Editing an antibody Fv against a Brachyspira TPR domain-containing protein

The starting design was an antibody Fv, with a heavy chain (HC) and a light chain (LC), set against the helices of a TPR domain-containing protein from Brachyspira. The target sequence may be just one domain of that protein.

Target: MTEELRTRIEKLIEEKHFEEAIKLCDEAIEKYDKDEDAYFLKANCYFELEDYNAAIENLNKVIELNPNSEKAYFNRAISKAKSEMYEEAIKDYDKAIELNSNDEVYYINRGVSKSNLERYVSNTSNRPSHNSE

Starting design: VH: DVQLQESGPSLVKPSQTLSLTCSVTGDSITSDFRSWIRKFPGNRLEYMGFVYYFGFTLYNPSLKSRISITRDTSKNQYYLDLNSVTTEDTATYYCANSGFAYWGQGTLVTVSA VL: DIVLTQSPATLSVTPGNSVSLSCRASQSVESLLHWYQQKSHESPRLLIKYAKKLASGIPSRFSGSGSGTDFTLSINSVETEDFGMYFCQQLGSSPLTFGGGTKLEIK

Co-folded model of the target and the binder:
Amino acid sequence: MTEELRTRIEKLIEEKHFEEAIKLCDEAIEKYDKDEDAYFLKANCYFELEDYNAAIENLNKVIELNPNSEKAYFNRAISKAKSEMYEEAIKDYDKAIELNSNDEVYYINRGVSKSNLERYVSNTSNRPSHNSE
Amino acid sequence: DVQLQESGPSLVKPSQTLSLTCSVTGDSITSDFRSWIRKFPGNRLEYMGFVYYFGFTLYNPSLKSRISITRDTSKNQYYLDLNSVTTEDTATYYCANSGFAYWGQGTLVTVSA
Amino acid sequence: DIVLTQSPATLSVTPGNSVSLSCRASQSVESLLHWYQQKSHESPRLLIKYAKKLASGIPSRFSGSGSGTDFTLSINSVETEDFGMYFCQQLGSSPLTFGGGTKLEIK
Repeated sequence: MTEELRTRIEKLIEEKHFEEAIKLCDEAIEKYDKDEDAYFLKANCYFELEDYNAAIENLNKVIELNPNSEKAYFNRAISKAKSEMYEEAIKDYDKAIELNSNDEVYYINRGVSKSNLERYVSNTSNRPSHNSE
Repeated sequence: DVQLQESGPSLVKPSQTLSLTCSVTGDSITSDFRSWIRKFPGNRLEYMGFVYYFGFTLYNPSLKSRISITRDTSKNQYYLDLNSVTTEDTATYYCANSGFAYWGQGTLVTVSA
Repeated sequence: DIVLTQSPATLSVTPGNSVSLSCRASQSVESLLHWYQQKSHESPRLLIKYAKKLASGIPSRFSGSGSGTDFTLSINSVETEDFGMYFCQQLGSSPLTFGGGTKLEIK
């Protein structure tokens, strides 16, 4: 997408007009269905709307288009963690760390998921904990 | 280059909300996550939490019901709100970047009747 | 919560001598440990990342070692500007925690 369109979408996100931002992302994708930035911004909007499954699906597309995007793996990890998919989140954090070992945010958030996984396991499989983050 | 600066009241009464601003220059606050840390009398440091560029937050569980960290990207600022303060919240408050390489100068907030 | 225990609480040294500061974690944090210096009326200054990596702009007389639960910050040939507080911080488990600090002071 153009820098002008990216700026417009980012302004809508800042103003919390997430559905409008998604619409502009969809228009960019209709024009070019390999627009990595459009899928990335769309995923961020779905995360803000607490639709973590939709966020994950769009980040899957980002990673398909760019397998070396450490930020996409990180954002997919936090979306998975919000869905209490802690083991899968840790795998995505580990991939982000493999691609960039110098970003503290990846380690910090992996630690959160490890702690939540430990608590989940010790509380037994009969009592799943949701929304613990 | 990159600079962070805390601002806000130096005196807050018990039961009120402590509100601080971190102003960032030389970097966009959308480039990484943004943290708040505080230092109590007696040199004890406590990590309070962060906000990430699309609204994701992580709070210290000891503060979860009282803390809110928010941002305004148009002003390149992020904020700390700590509700229902007591004298135990008297501390020097710092903002910092995700790498902890850049810190504000710190602002002392005293909670006193 | 992971408790970081720093020792000694106070360390007196004559400039030119070398020192080592200890940080012990209540459980393993792997290598996810940072070291900071804080002088009076200043903000913390990042010295060492990930137990062993020297932060940008930090003099080579500072070094870090250790992994798991036992960590050491070494200062070779202490200079007068090095006096102040030193803190360790773990990033391996939530919540992030700091040690209680070691005060480095002139003997």

Numbering is sequential along each chain rather than by an antibody scheme. Binder residues carry HC or LC, and residues without a chain label are the target's. All structures and binding changes here came from computation, and none was checked by experiment.

The aromatic side chains of CDR-H2 lay against target F40, F47, F74 and I78, while HC R71 in the framework formed a salt bridge with E48. The light chain covered the stretch from E104 to K114, with LC L91 and LC L96 meeting HC F33 at I108. Each step was compared with the baseline, the best design up to that point.

1. HC L58->D / LC G92->D / LC S94->A. HC L58 and LC S94 both rested on target V112, and LC G92 grazed G111. Computed binding stayed about level, so the starting design remained the baseline. HC D58 and LC A94 still lay on V112, and the alanine's backbone hydrogen-bonded to G111 and S115. LC D92 formed a salt bridge with K114 while LC E30 lost its own, so one acid may simply have replaced another.

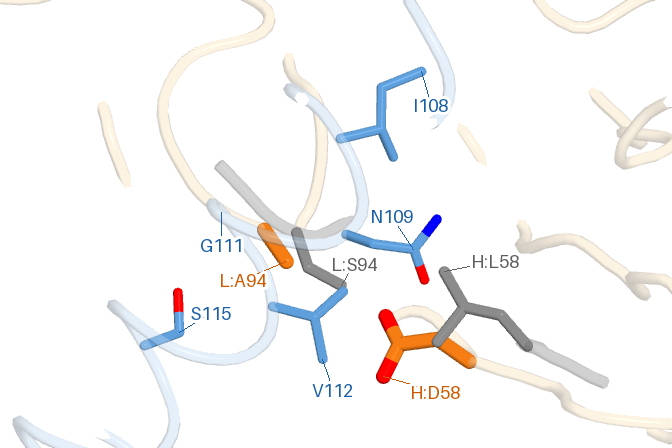
LC S94->A and HC L58->D near target I108, G111, V112 and S115, with old side chains in gray, new ones in orange and target residues in blue, as in every close-up. Dashes in these pictures mark polar contacts in a single prediction; some don't hold up in repeat predictions, and the text doesn't count them.

2. HC F33->Q / HC F56->Y / LC S93->Y. HC F33 sat on target V105 and I108, HC F56 lay across F47, I78, K82 and N109, and LC S93 just reached G111. The combination was predicted to bind better and became the baseline. HC Q33 hydrogen-bonded to N109, as did HC Y56, which kept the phenylalanine's packing. LC Y93 lay along K114 and hydrogen-bonded to E118. Satisfying polar groups without giving up the ring at HC 56 plausibly helped, though no single edit could be credited.

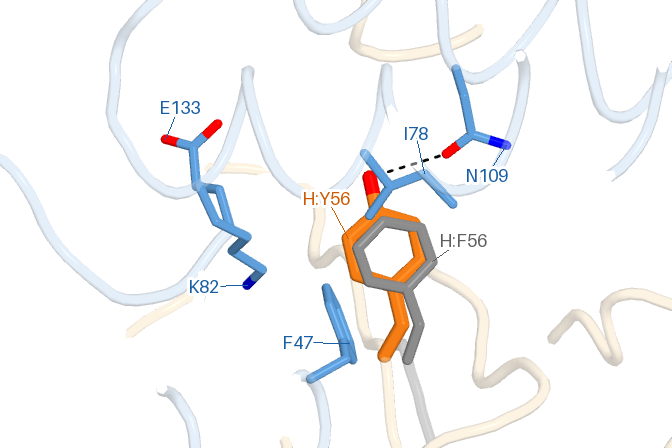
HC F56->Y with target F47, I78, K82 and N109.

3. HC T57->S / HC S98->W. HC T57 had no stable contact, and HC S98 in CDR-H3 brushed target E104, V105 and I108. The pair was expected to hurt and was dropped. HC S57 only grazed K82, HC W98 found no real packing around D103 to V105, and the hydrogen bond from HC Q33 to N109 disappeared. The large indole may have disturbed its neighbours while adding nothing itself.

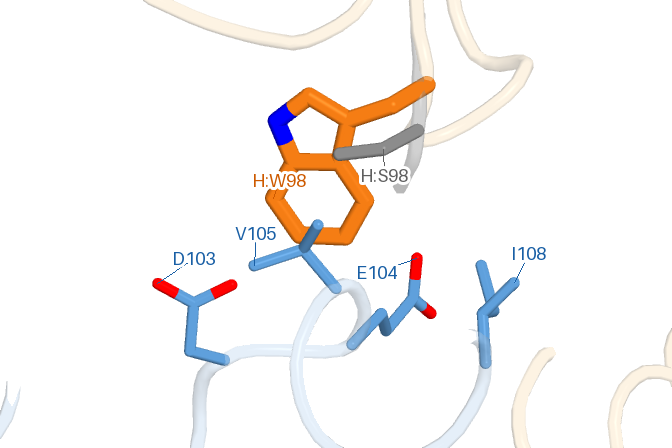
HC S98->W beside target D103, E104, V105 and I108.

4. LC G92->Q / LC Y93->R. The glycine lightly touched target G111 and K114, and the tyrosine lay on K114 and E118, hydrogen-bonding to the latter. These edits were predicted to be harmless but no improvement, and the baseline stood. LC Q92 made only glancing contact. LC R93 formed a salt bridge with E118 but brought a positive charge close to K114, and LC E30 lost its bridges to R110 and K114. Gains and losses probably cancelled.

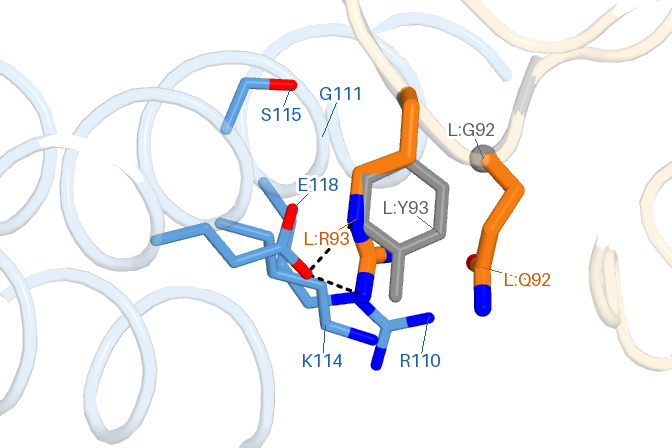
LC Y93->R and LC G92->Q among target R110, K114, S115 and E118.

5. HC S98->F / LC E30->K. The serine skimmed target E104, V105 and I108, while the glutamate paired with R110 and K114. Computed binding went down sharply, and neither edit was kept. HC F98 did pack against E104, V105 and I108, but HC Q33 again lost N109, as it had beside tryptophan. LC K30 replaced attraction with a like charge near K114. Crowding and repulsion could both have contributed.

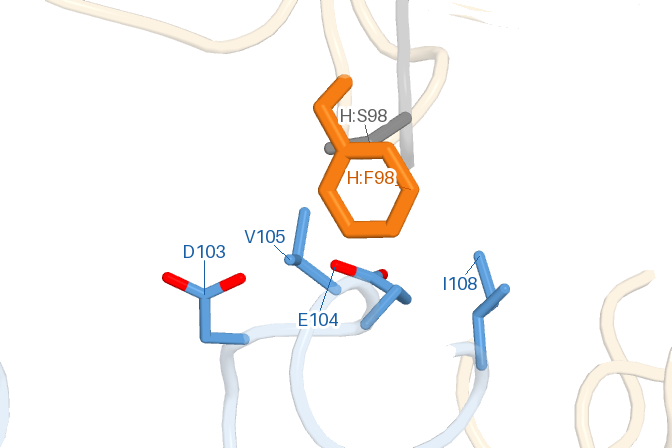
HC S98->F against target E104, V105 and I108.

6. HC Y56->K / HC G99->S. The tyrosine covered target F47, I78, K82 and N109 and hydrogen-bonded to N109, whereas the glycine hardly reached E104. This variant was predicted to bind worse and was set aside. HC S99 added no firm contact. HC K56 kept F47 and gained a salt bridge with E48, but left I78, K82 and N109, and HC F54 slipped off F47. An exposed ion pair seemed a poor trade for a broad ring on this partly hydrophobic patch.

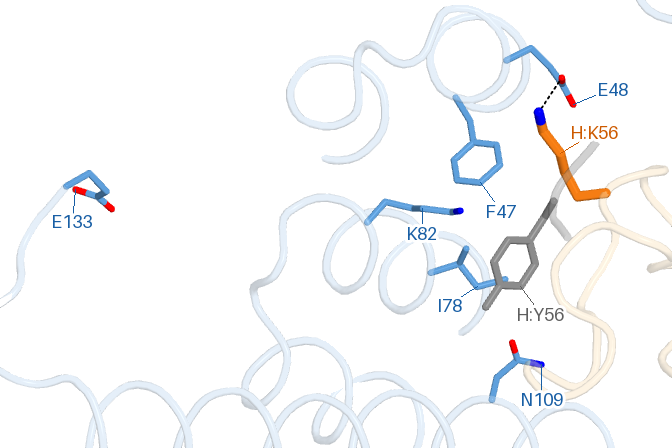
HC Y56->K with target F47, E48, I78, K82 and N109.

7. HC L58->D / HC S98->G. The leucine rested on target V112, and the serine lay at the edge of E104, V105 and I108. Computed binding went up, and both edits entered the baseline. The new residues had the same neighbours as the old, but LC H34 gained a hydrogen bond to E104, while LC E30 lost its bridge to K114. Removing the side chain at HC 98 may have let the E104 region settle closer, which fitted the poor showing of large rings there. The glycine was never tested alone, however.

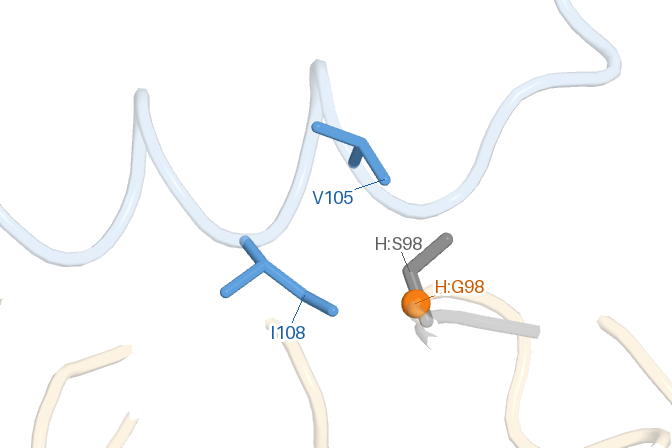
HC S98->G next to target V105 and I108.

8. LC K53->T / LC G92->D. The lysine hydrogen-bonded to target N102, and the glycine grazed G111 and K114. Predicted binding hardly moved, leaving the baseline unchanged. LC T53 lost steady contact. LC D92 bridged to R110 and K114, but LC E30 gave up R110. As in step 1, a second acid appeared to compete with the first for the same basic patch.

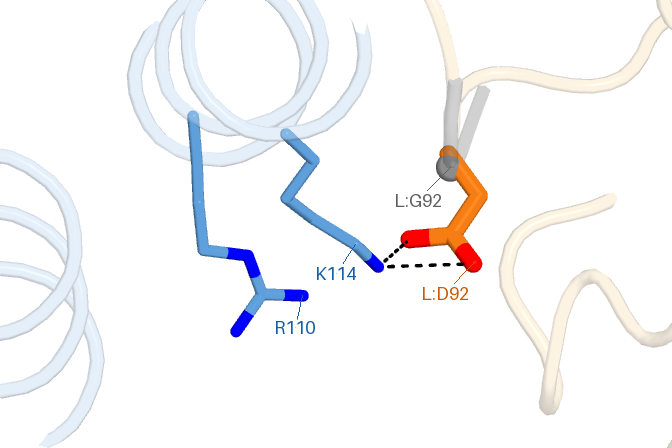
LC G92->D facing target R110 and K114.

9. HC F54->Y / LC Y50->F / LC G92->W. HC F54 lay against target F47, E48 and N75. LC Y50 packed against E104 and Y107 and hydrogen-bonded to the E104 backbone, and LC G92 skimmed G111 and K114. The set was expected neither to help nor to hurt and was not carried forward. HC Y54 gained hydrogen bonds to N44 and N75, LC F50 kept its packing but lost the backbone bond, and LC W92 leaned on K114. Either ring seemed acceptable at HC 54 and LC 50, although opposing effects could have been hidden.

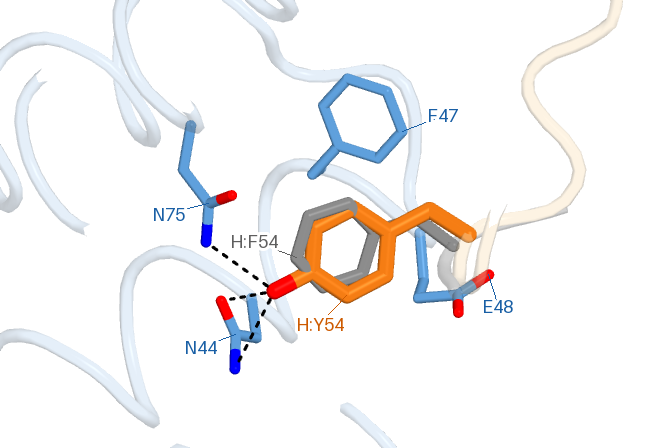
HC F54->Y among target N44, F47, E48 and N75.

10. HC Y56->F / LC L32->D. In this baseline the tyrosine covered target F47, I78 and K82, and the leucine sat on Y107. The edits were predicted to be very harmful and were discarded. HC F56 held only K82, and LC D32 exchanged Y107 for a salt bridge with R110. The links from HC R71 to E48 and from LC H34 to E104 were also lost. Phenylalanine had packed well at HC 56 in the starting design, so suspicion fell more on placing a charge beside Y107.

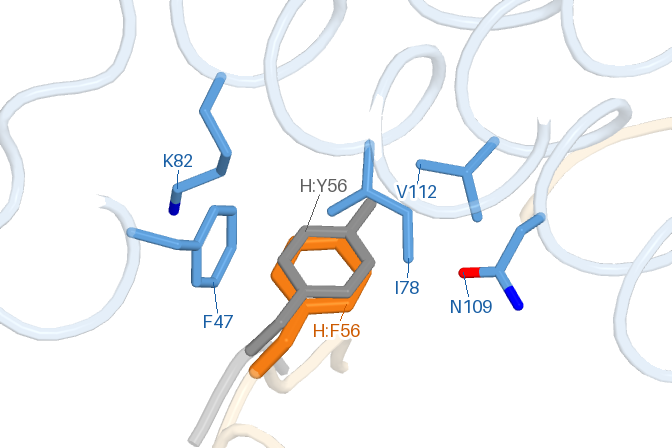
HC Y56->F with target F47, I78 and K82.

11. HC F100->R / LC L32->V. The phenylalanine packed against target I108, and the leucine against Y107. The result was predicted to bind far worse, and the baseline stayed. LC V32 still reached Y107, but HC R100 made only slight contact with I108, and LC H34 lost its hydrogen bond to E104. A long, charged side chain near hydrophobic I108, a shorter branched one at Y107, or both may have upset the fit.

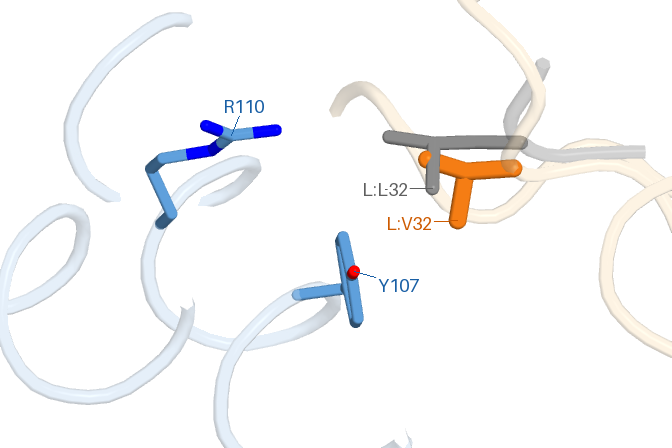
LC L32->V beside target Y107 and R110.

12. HC Y52->Q / LC S94->A. The tyrosine lay on target F74 and I78. The serine rested on V112, with backbone hydrogen bonds to S115 and R119. This pair was expected to help and became the baseline. HC Q52 kept F74, LC A94 kept V112 and S115, and HC F50 came to pack against N109. A slimmer residue at HC 52 may have allowed closer seating, and a methyl group suits valine, but the contacts did not clearly explain the gain.

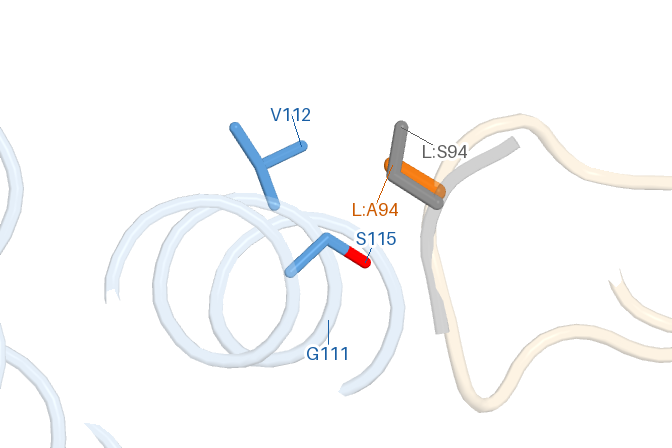
LC S94->A near target G111, V112 and S115.

13. HC Y56->Q / HC G98->W / LC L32->I. The tyrosine spanned target F47, I78 and K82, the glycine skimmed E104, V105 and I108, and the leucine lay on Y107. Computed binding went down steeply, and all three edits were dropped. HC Q56 retained only K82, HC W98 had no stable contact, and LC I32 stayed on Y107. HC F50, HC Y53 and HC F54 lost contacts too. Each position had featured in an earlier decline, so the cost could not be assigned to one.

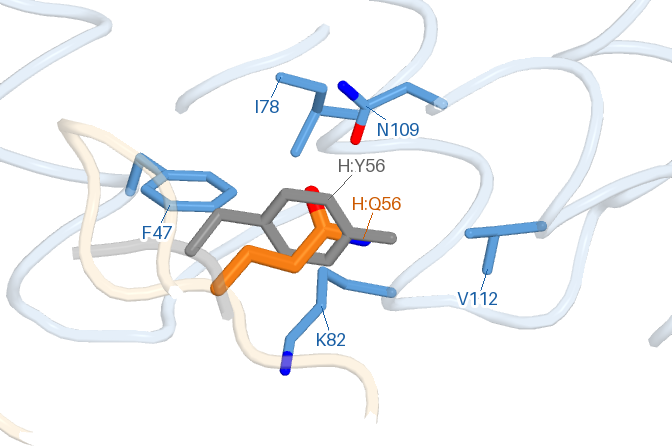
HC Y56->Q with target F47, I78 and K82.

14. HC F100->H / LC Y93->H. By this point HC F100 only grazed target I108, and LC Y93 rested on K114. Predicted binding was essentially unchanged, so the baseline held. HC H100 stayed at the edge of I108, while LC H93 left K114 and just touched G111. Neither original contact appeared essential, and a compact ring at HC 100 seemed tolerable.

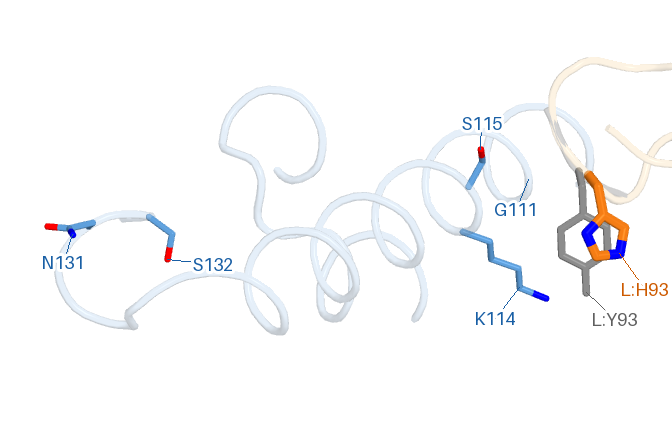
LC Y93->H near target G111, K114 and S115.

The best design overall came from step 12. It carried HC F33->Q / HC Y52->Q / HC F56->Y / HC L58->D / HC S98->G / LC S93->Y / LC S94->A. It was predicted to bind far better than the starting design, and its interface was modelled with confidence.

Final design: VH: DVQLQESGPSLVKPSQTLSLTCSVTGDSITSDQRSWIRKFPGNRLEYMGFVQYFGYTDYNPSLKSRISITRDTSKNQYYLDLNSVTTEDTATYYCANGGFAYWGQGTLVTVSA VL: DIVLTQSPATLSVTPGNSVSLSCRASQSVESLLHWYQQKSHESPRLLIKYAKKLASGIPSRFSGSGSGTDFTLSINSVETEDFGMYFCQQLGYAPLTFGGGTKLEIK

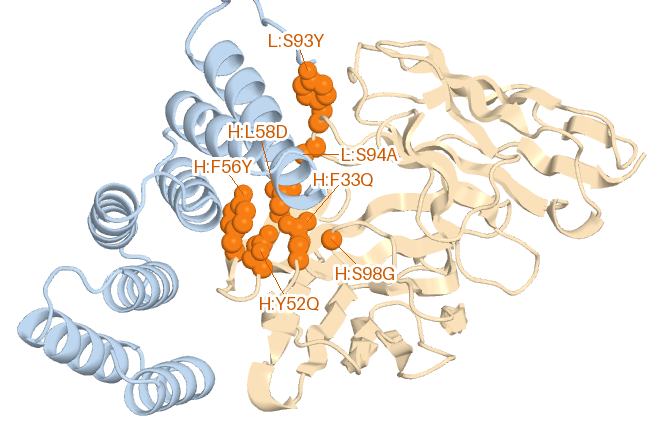
The whole final complex, with the target in pale blue, the binder in pale orange and the side chains that differ from the start as orange spheres.

For this target, the predictions favored aromatic rings at HC 54 and HC 56 over F47 and I78, and hydrophobic cover for Y107, I108 and V112 from LC L32, LC Y50, LC L91, LC L96, LC A94 and HC F50. Polar partners completed the modelled interface: HC Q33 for N109, HC Y53 for N44, HC R71 for E48, and LC H34 and LC K49 for E104. The best design also had glutamine at HC 52 against F74 and glycine at HC 98. LC 92 and LC 93 were permissive, and new salt bridges there brought no predicted net gain.

The predictions argued against large rings at HC 98, non-aromatic residues at HC 56, any of the replacements tried for LC L32, arginine at HC 100 and lysine at LC 30 facing K114. Every edit was tested alongside others, so these preferences remain inferences.